# Reworking a Minibinder Against an LEA Type 2 Family Protein

The target is an LEA type 2 family protein from a Flavobacteriales bacterium.

Target sequence: MAILRASGLPWPATPNRAAFLPALLLPLLLTGCLNYHEVELLGVRDARLTRMDAKGLSAVINVEVNNPNDFRITVTNPDADLYLNDVAIGKAELDSAVVLAPNSTATYAVPLRADFAEGQGVLPLLLGSALSGTMKLGVKGTVEGRARWLRKRFPFEAQHAMNLR

Starting binder sequence: QSIVDEFKEAIEELEELMKKSDNKDFQEFIRMLAAFAKELLEEFEKKEKKKKKDDDDDDDDEEEKEIEENLAFLREIIRALKKRASQ

Backbone model:
Amino acid sequence: MAILRASGLPWPATPNRAAFLPALLLPLLLTGCLNYHEVELLGVRDARLTRMDAKGLSAVINVEVNNPNDFRITVTNPDADLYLNDVAIGKAELDSAVVLAPNSTATYAVPLRADFAEGQGVLPLLLGSALSGTMKLGVKGTVEGRARWLRKRFPFEAQHAMNLR
Amino acid sequence: QSIVDEFKEAIEELEELMKKSDNKDFQEFIRMLAAFAKELLEEFEKKEKKKKKDDDDDDDDEEEKEIEENLAFLREIIRALKKRASQ
């Protein structure tokens, strides 16, 4: 056995120490990739109607959001219902994506629309608004936040009452 | 007075209410309500032209009932809005 000078035993011990160092670094790198901090919906600033006709309505809801992450988050793909005076009128759709700036708290315009469900009695709902002097818009469900390889659904729940005085 | 004329009167009243108000939310509500009323009237007028070609009177009774109910709701809405605009 003249292979001891090729010395697999001393080298294996040395490679074991070197192999151990790379194994420790790999978990550190994975931890860095998982450094996501929760986006916070802080509240609704206001809302306004931009369109309502026989087919449906459009609204802009201005929300304050904190994005504590170092990266932009694009908000798209709602799975939510739009409400008029606490009655679900249709599925909410987003007219354009909303981009949350990194490391910031800011107000964002969320442009929503929904089509009225067939057979929905819209005029009785509007009579309620005319009599009470308020019209309440609401949205409830989830939205998708996207970044490079991150996709996460967030609860999205907002309402605002408009004064018709 | 015909249903068509009553809808046109309602739409004119809504447009007058909108002009009197400084409240943007009220104006938006009125504008949207007037647009909705115009669409209901257009749909009704199209169905009236189409029914001159059809013999089915049962559907005509249901359509007139629906449009009369919508007109009644619209009148009540206008009455309530006039009250608020005068406050």

Every structure and every effect on binding described here was computed, inferred from how a structure prediction model judged the interface, and none was measured in the laboratory.

## Leucine 33 to methionine

Our first reference was the starting design. In this round, leucine 33 to methionine swapped one hydrophobic side chain for another on the binder's second helix. The old Leu33 sat at the edge of the interface, only just reaching the target's Leu123 and Leu126.

The substitution was predicted to be neutral, so the starting design remained the reference. Met33 settled more firmly against the target's Leu126, but the binder's Ile77 lost its contact with Leu123. Perhaps the small gain and the small loss offset each other.

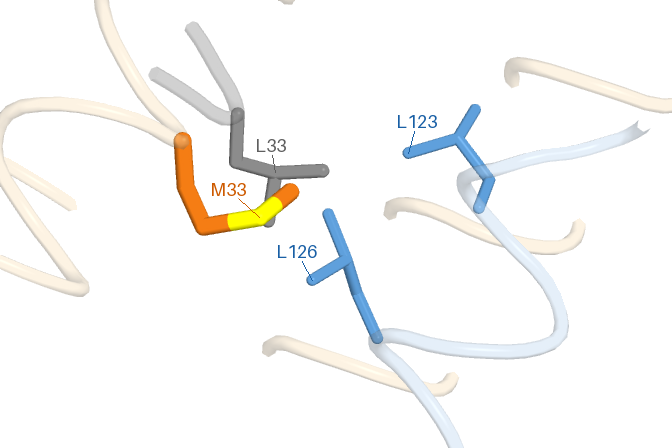
Close-up of leucine 33 to methionine, with the old side chain in gray, the new one in orange and the target's Leu123 and Leu126 in blue. Dashes in these pictures mark polar contacts in a single prediction; a bond that most other predictions lack is treated as absent in the text.

## Glutamate 76 to arginine

Next came glutamate 76 to arginine, on the binder's third helix. Glu76 lay against the target's Leu127, so the question was whether reversing its charge would matter there.

Predicted affinity was essentially unchanged, and the reference stayed put. Arg76 still lay against Leu127. Since leucine carries no charge, this contact probably depended little on the sign of the charge beside it.

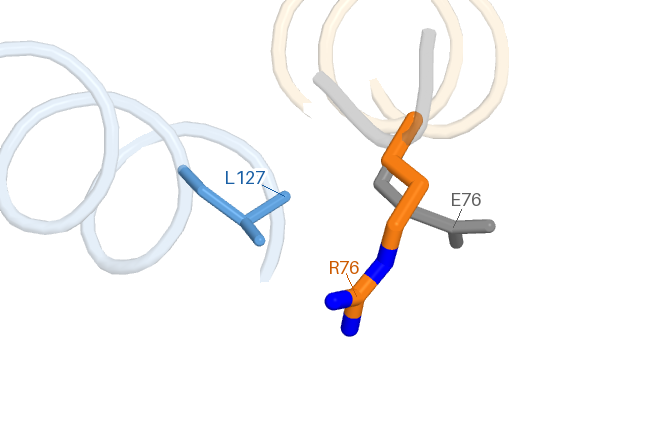
Close-up of glutamate 76 to arginine beside the target's Leu127.

## Phenylalanine 29 to valine, methionine 32 to phenylalanine, asparagine 70 to alanine

This round combined three substitutions. On helix two, phenylalanine 29 to valine shortened a side chain that touched the target's Leu126, Ser129, Met135 and Leu164, while methionine 32 to phenylalanine brought an aromatic ring to a spot facing Leu49, Arg51 and Met52. On helix three, asparagine 70 to alanine trimmed a residue resting on Leu123.

Together they were predicted to be neutral, and the starting design was kept. Val29 held on to only Leu126 and Met135, whereas Phe32 now met Met52, Asp53, Val122 and Leu126. Ala70 hardly reached Leu123. The larger residue at 32 may have made up for the smaller ones at 29 and 70, though the round could not separate them.

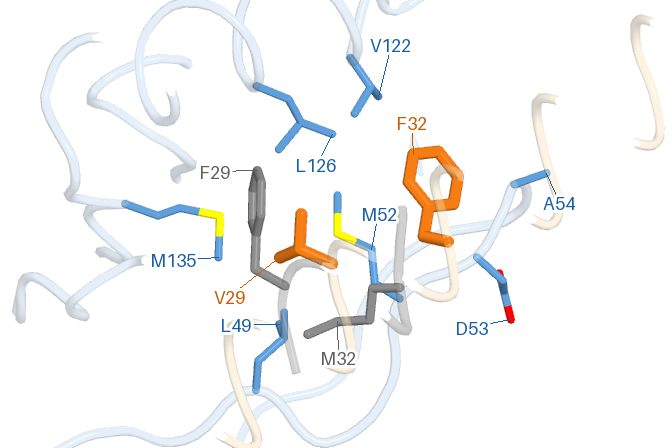
Close-up of phenylalanine 29 to valine and methionine 32 to phenylalanine, with the target's Leu49, Met52, Asp53, Ala54, Val122, Leu126 and Met135.

## Leucine 33 to valine, glutamate 39 to arginine

Here leucine 33 to valine shortened the side chain near the target's Leu123 and Leu126. Alongside it, glutamate 39 to arginine changed a position where the binder's negative charge had sat close to the target's negative Asp53.

The pair was predicted neither to strengthen nor to weaken binding, so the reference did not move. Arg39 did contact Asp53, and opposite charges should attract. Elsewhere, though, the binder's Asn23 lost its side-chain hydrogen bond to the backbone of the target's Asn163, which may have cancelled any benefit.

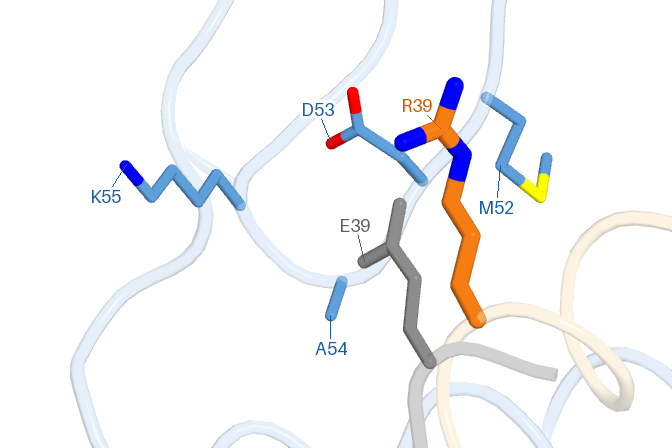
Close-up of glutamate 39 to arginine, with the target's Met52, Asp53, Ala54 and Lys55.

## Leucine 14 to phenylalanine

This round moved away from the interface. Leucine 14 to phenylalanine was made on the binder's first helix, where the old side chain had no steady contact with the target.

The change was predicted to stabilize the complex, a plain improvement, and the design carrying Phe14 became the new reference. Phe14 did not touch the target either. A few contacts shifted at a distance: the binder's Leu33 and Leu74 gained hold of the target's Leu126 and Leu123, while Asn23 and Ile77 each lost a contact. Those mixed changes do not explain the result. A larger hydrophobic residue might have helped the binder's own packing, but that is only a guess.

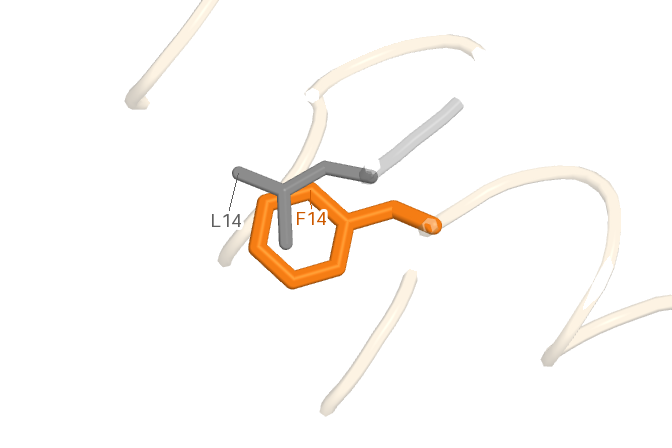
Close-up of leucine 14 to phenylalanine, where no target residue is close enough to be drawn.

## Phenylalanine 36 to methionine, arginine 84 to leucine

Working from the Phe14 design, this round paired phenylalanine 36 to methionine with arginine 84 to leucine. Phe36 had touched the target's Asp53, Ala54, Val122 and Leu123. Near the end of helix three, Arg84 had lain against Gly133 and made a side-chain hydrogen bond to the backbone of Leu131.

Predicted binding held level, and the Phe14 design remained the reference. Met36 reached Met52, Asp53, Leu123 and Leu126, while Leu84 gave up the hydrogen bond and met Gly133 and Leu164. New hydrophobic contact may have paid for the lost polar one.

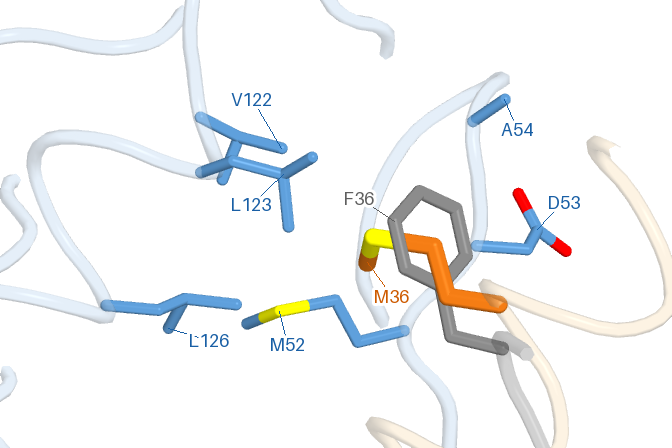
Close-up of phenylalanine 36 to methionine, with the target's Met52, Asp53, Ala54, Val122, Leu123 and Leu126.

## Methionine 32 to phenylalanine, phenylalanine 36 to methionine, glutamate 39 to serine

Three neighbors on helix two changed together. Methionine 32 to phenylalanine altered a residue lying against the target's Leu49, Thr50, Arg51 and Met52. Phenylalanine 36 to methionine replaced the ring near Asp53, Ala54, Val122 and Leu123. Glutamate 39 to serine removed a negative charge beside Asp53.

The set was predicted to be neutral, leaving the reference as it was. Phe32 kept all four of its predecessor's contacts. Met36 touched Met52, Asp53 and Ala54, and Ser39 formed a side-chain hydrogen bond to the backbone of Ala54. Losing the like charge looked sensible, but Met36 also let go of Val122 and Leu123, which may have balanced it.

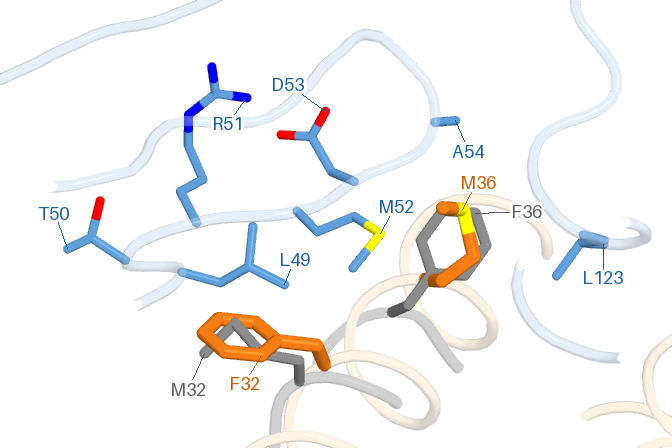
Close-up of methionine 32 to phenylalanine and phenylalanine 36 to methionine, with the target's Leu49, Thr50, Arg51, Met52, Asp53, Ala54 and Leu123.

## Methionine 32 to leucine, arginine 84 to leucine

This round put leucine at two positions. Methionine 32 to leucine acted where Met32 had met the target's Leu49, Thr50, Arg51 and Met52. Arginine 84 to leucine again replaced the side chain that lay on Gly133 and hydrogen-bonded to the backbone of Leu131.

Predicted affinity increased plainly, and this design became the reference. Leu32 covered less, touching only Leu49 and Arg51, but Leu84 spread over Gly133, Leu164 and Arg165. The likeliest reason is that an uncharged, greasy residue suited the ground near Leu164 and the positively charged Arg165. Still, the same change at 84 had made no difference alongside Met36, so neither substitution can claim the gain alone.

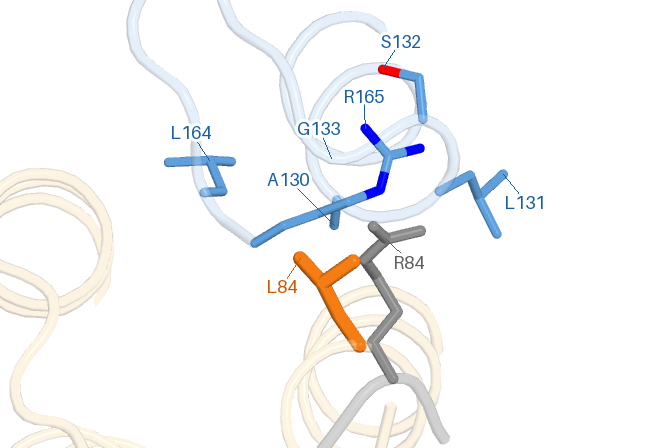
Close-up of arginine 84 to leucine, with the target's Ala130, Leu131, Ser132, Gly133, Leu164 and Arg165.

## Glutamate 76 to asparagine, alanine 80 to glycine

Back on helix three, glutamate 76 to asparagine altered the residue beside the target's Leu127, and alanine 80 to glycine removed a small methyl group that had rested on Ala130 and Leu131.

The two together were predicted to leave binding unchanged, and the reference stood. Asn76 still lay on Leu127, while Gly80 only grazed its two former partners. The methyl group is small, so its loss may have cost little.

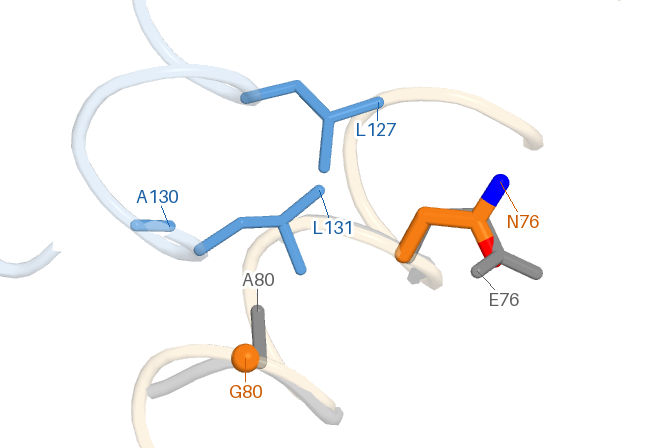
Close-up of glutamate 76 to asparagine and alanine 80 to glycine, with the target's Leu127, Ala130 and Leu131.

## Leucine 33 to methionine, phenylalanine 36 to methionine, glutamate 39 to serine

This round gathered substitutions already met in other company. Leucine 33 to methionine changed a residue touching the target's Leu126. Phenylalanine 36 to methionine replaced a ring in contact with Met52, Asp53, Ala54, Val122 and Leu123. Glutamate 39 to serine again took away the negative charge near Asp53.

The combination was predicted to bind plainly more tightly, and it became the reference. Met33 kept Leu126, and Met36 kept Met52, Asp53 and Ala54. Ser39 touched Asp53 and Ala54 and hydrogen-bonded through its side chain to the backbone of Ala54. The binder's Leu40 and Glu43 also reached Ala54. Relief from the like charge probably contributed, but the round did not isolate it.

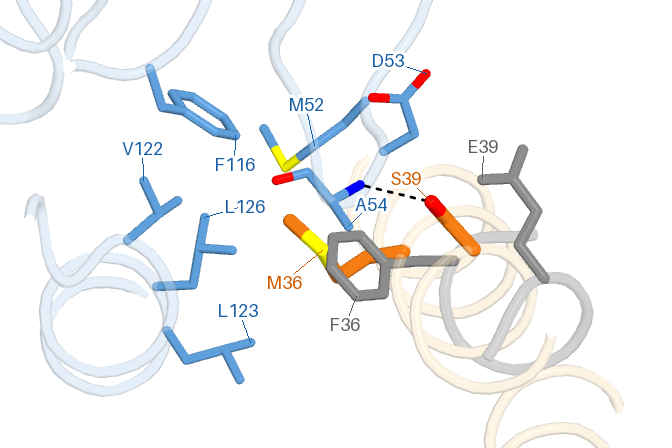
Close-up of phenylalanine 36 to methionine and glutamate 39 to serine, with the target's Met52, Asp53, Ala54, Phe116, Val122, Leu123 and Leu126.

## Phenylalanine 73 to tyrosine

A single substitution followed: phenylalanine 73 to tyrosine, which adds one hydroxyl group to an aromatic ring. Phe73 had rested on the target's Leu123, Pro124 and Leu127.

Predicted binding did not change, so the reference was retained. Tyr73 touched the same three residues. The ring seems to have supplied what mattered, with the hydroxyl neither helping nor hurting.

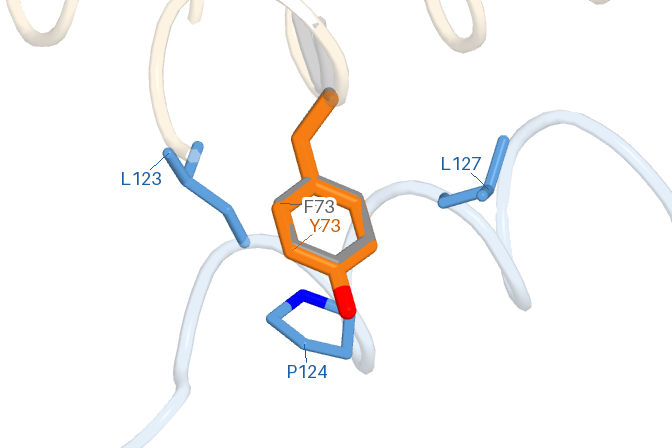
Close-up of phenylalanine 73 to tyrosine, with the target's Leu123, Pro124 and Leu127.

## Lysine 24 to arginine, glutamate 76 to valine

Lysine 24 to arginine exchanged one positive residue for another where the old side chain had no steady target contact. Glutamate 76 to valine put a hydrophobic residue beside the target's Leu127.

The pair was predicted to be neutral, and the reference held. Arg24 found no steady contact, and Val76 stayed on Leu127. Meanwhile the binder's Leu84 lost its touch on Ala130. Valine matches leucine in character, but any advantage was evidently too small to show.

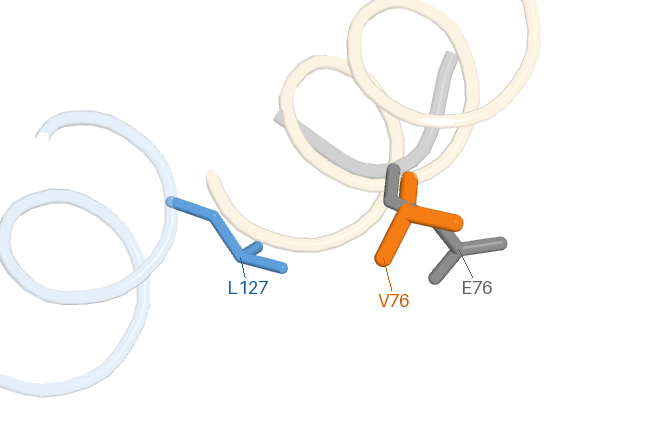
Close-up of glutamate 76 to valine beside the target's Leu127.

## Alanine 35 to serine, glutamate 76 to lysine

Alanine 35 to serine added a hydroxyl group on helix two, where Ala35 had scarcely met the target's Met52. Glutamate 76 to lysine reversed the charge beside Leu127.

Neither a gain nor a loss in affinity was predicted, and the reference remained. Ser35 made a side-chain hydrogen bond to the backbone of Met52, and Lys76 kept the contact with Leu127. One extra hydrogen bond at the surface may add little, since it replaces bonds to water.

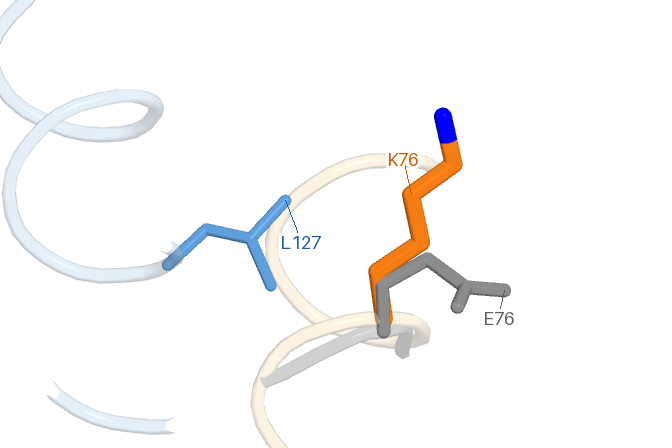
Close-up of glutamate 76 to lysine beside the target's Leu127.

## Serine 39 to lysine, phenylalanine 73 to isoleucine, isoleucine 77 to valine

Three positions changed here. Serine 39 to lysine replaced the side chain that touched the target's Asp53 and Ala54 and hydrogen-bonded to the latter's backbone. Phenylalanine 73 to isoleucine removed the ring over Leu123, Pro124 and Leu127. Isoleucine 77 to valine shortened a residue resting on Leu126 and Leu127.

The set was predicted to destabilize the complex, a plain setback, and it was not carried forward. Lys39 only brushed Asp53, despite its opposite charge. Ile73 kept its three partners, but Val77 kept only Leu127. Lost polar contact at 39 and reduced bulk at 77 are plausible causes, not proven ones.

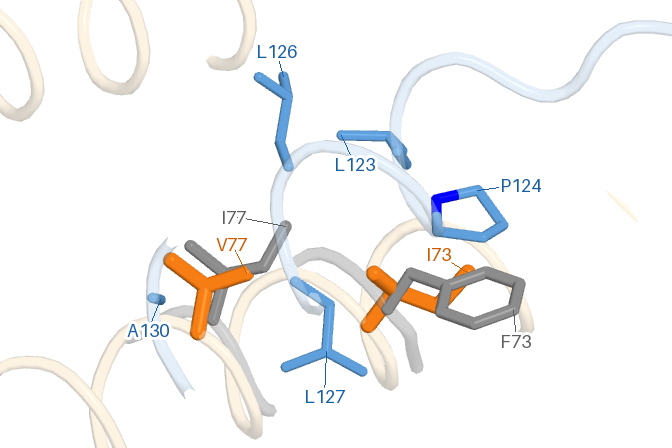
Close-up of phenylalanine 73 to isoleucine and isoleucine 77 to valine, with the target's Leu123, Pro124, Leu126, Leu127 and Ala130.

## Glutamate 28 to leucine, leucine 40 to glycine

Glutamate 28 to leucine exchanged a charged residue, in contact with the target's Met162, for a hydrophobic one. Leucine 40 to glycine removed the side chain that touched Ala54.

Together they were predicted to diminish binding plainly, so the reference was unchanged. Leu28 actually gained ground, meeting Leu49, Met52 and Met162. Gly40 had no steady contact, and nearby Ser39 lost its hold on Asp53 and Ala54. Glycine also tends to loosen helices, which may have outweighed the gain at 28.

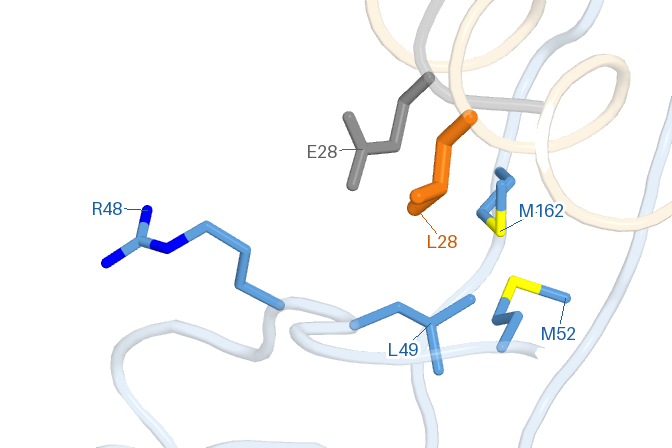
Close-up of glutamate 28 to leucine, with the target's Arg48, Leu49, Met52 and Met162.

## Lysine 24 to tyrosine, glutamate 43 to asparagine

Lysine 24 to tyrosine brought a ring to a position without steady target contact. Glutamate 43 to asparagine shortened and neutralized a residue lying on the target's Ala54.

This pair was predicted to be neutral, and the reference stayed in place. Tyr24 rested on the target's Arg48 and hydrogen-bonded to it, but Asn43 scarcely met Ala54 and the binder's Glu28 lost Met162. The new contact may simply have replaced the old ones.

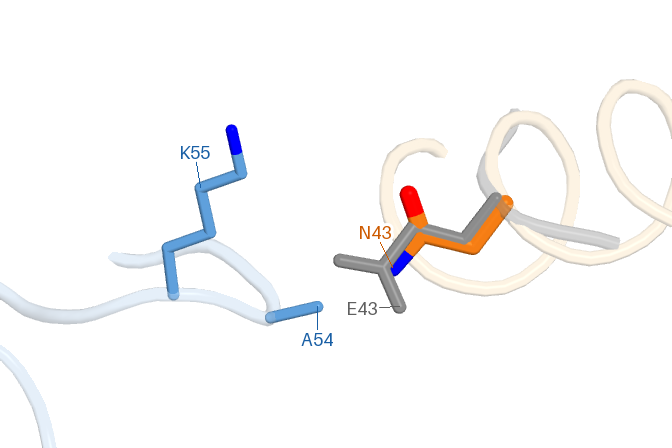
Close-up of glutamate 43 to asparagine, with the target's Ala54 and Lys55.

## Asparagine 23 to serine, phenylalanine 29 to isoleucine, asparagine 70 to phenylalanine

In this round, asparagine 23 to serine shortened a loop side chain that hydrogen-bonded to the backbone of the target's Asn163 and Arg165. Phenylalanine 29 to isoleucine removed a ring that met Leu126, Ser129, Met135 and Leu164. Asparagine 70 to phenylalanine enlarged the residue on Leu123.

The set was predicted to be strongly deleterious, and the reference was kept. Ser23 retained only the bond to Asn163, Ile29 only Met135, and Phe70 stayed on Leu123. The lost contacts at 23 and 29 probably mattered, but the three changes were never separated.

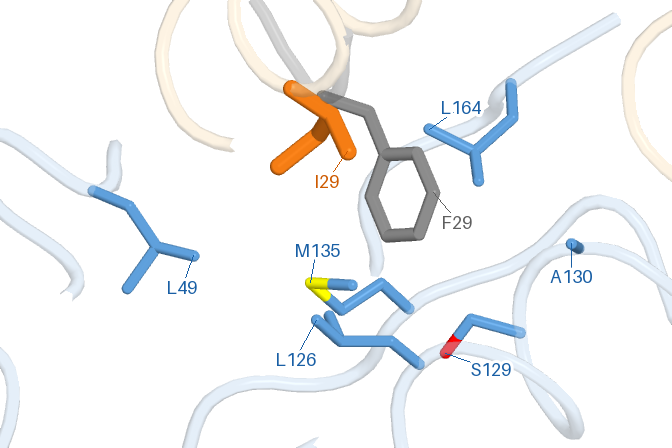
Close-up of phenylalanine 29 to isoleucine, with the target's Leu49, Leu126, Ser129, Ala130, Met135 and Leu164.

## The design that remained

The overall best was the design from the round that joined Met33, Met36 and Ser39, which also carried Phe14, Leu32 and Leu84. It was predicted to bind far more tightly than the starting design.

Final binder sequence: QSIVDEFKEAIEEFEELMKKSDNKDFQEFIRLMAAMAKSLLEEFEKKEKKKKKDDDDDDDDEEEKEIEENLAFLREIIRALKKLASQ

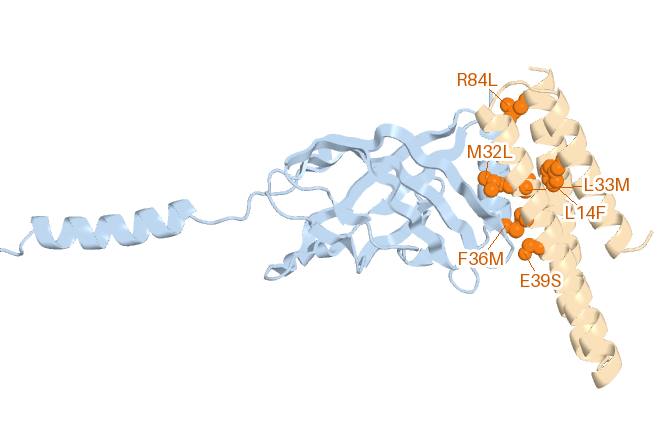
The whole final complex, with the target in pale blue, the binder in pale orange and the side chains that differ from the start as orange spheres.

## What this target wants from a binder

The predictions favored a hydrophobic core laid across the target's Leu123, Leu126 and Leu127. Binder positions 73 and 77 carried much of it. At 73 an aromatic ring served well, with or without a hydroxyl; isoleucine there, and valine at 77, appeared only in a losing set. Position 29 should probably stay phenylalanine, although valine was tolerated in one combination.

Around the target's Asp53 and Ala54, the predictions favored a small polar residue at 39 and flexible methionine at 36, though both earned their place in company. An acid at 39 is best avoided beside Asp53, yet a basic residue was no sure remedy: arginine was neutral and lysine sat in a losing set. Leucine at 40 looked worth keeping.

Near Leu164 and Arg165, leucine at 84 was favored over arginine, and asparagine at 23 looked valuable for its hydrogen bonds to the target's backbone. Leucine at 32 came with a gain, while phenylalanine there came only with neutral results.

Position 76 accepted every kind of side chain tried, so it offers freedom for other needs. Phenylalanine at 14, the one gain from a lone substitution, is a reminder that residues away from the interface can matter too, even when the contacts cannot say why.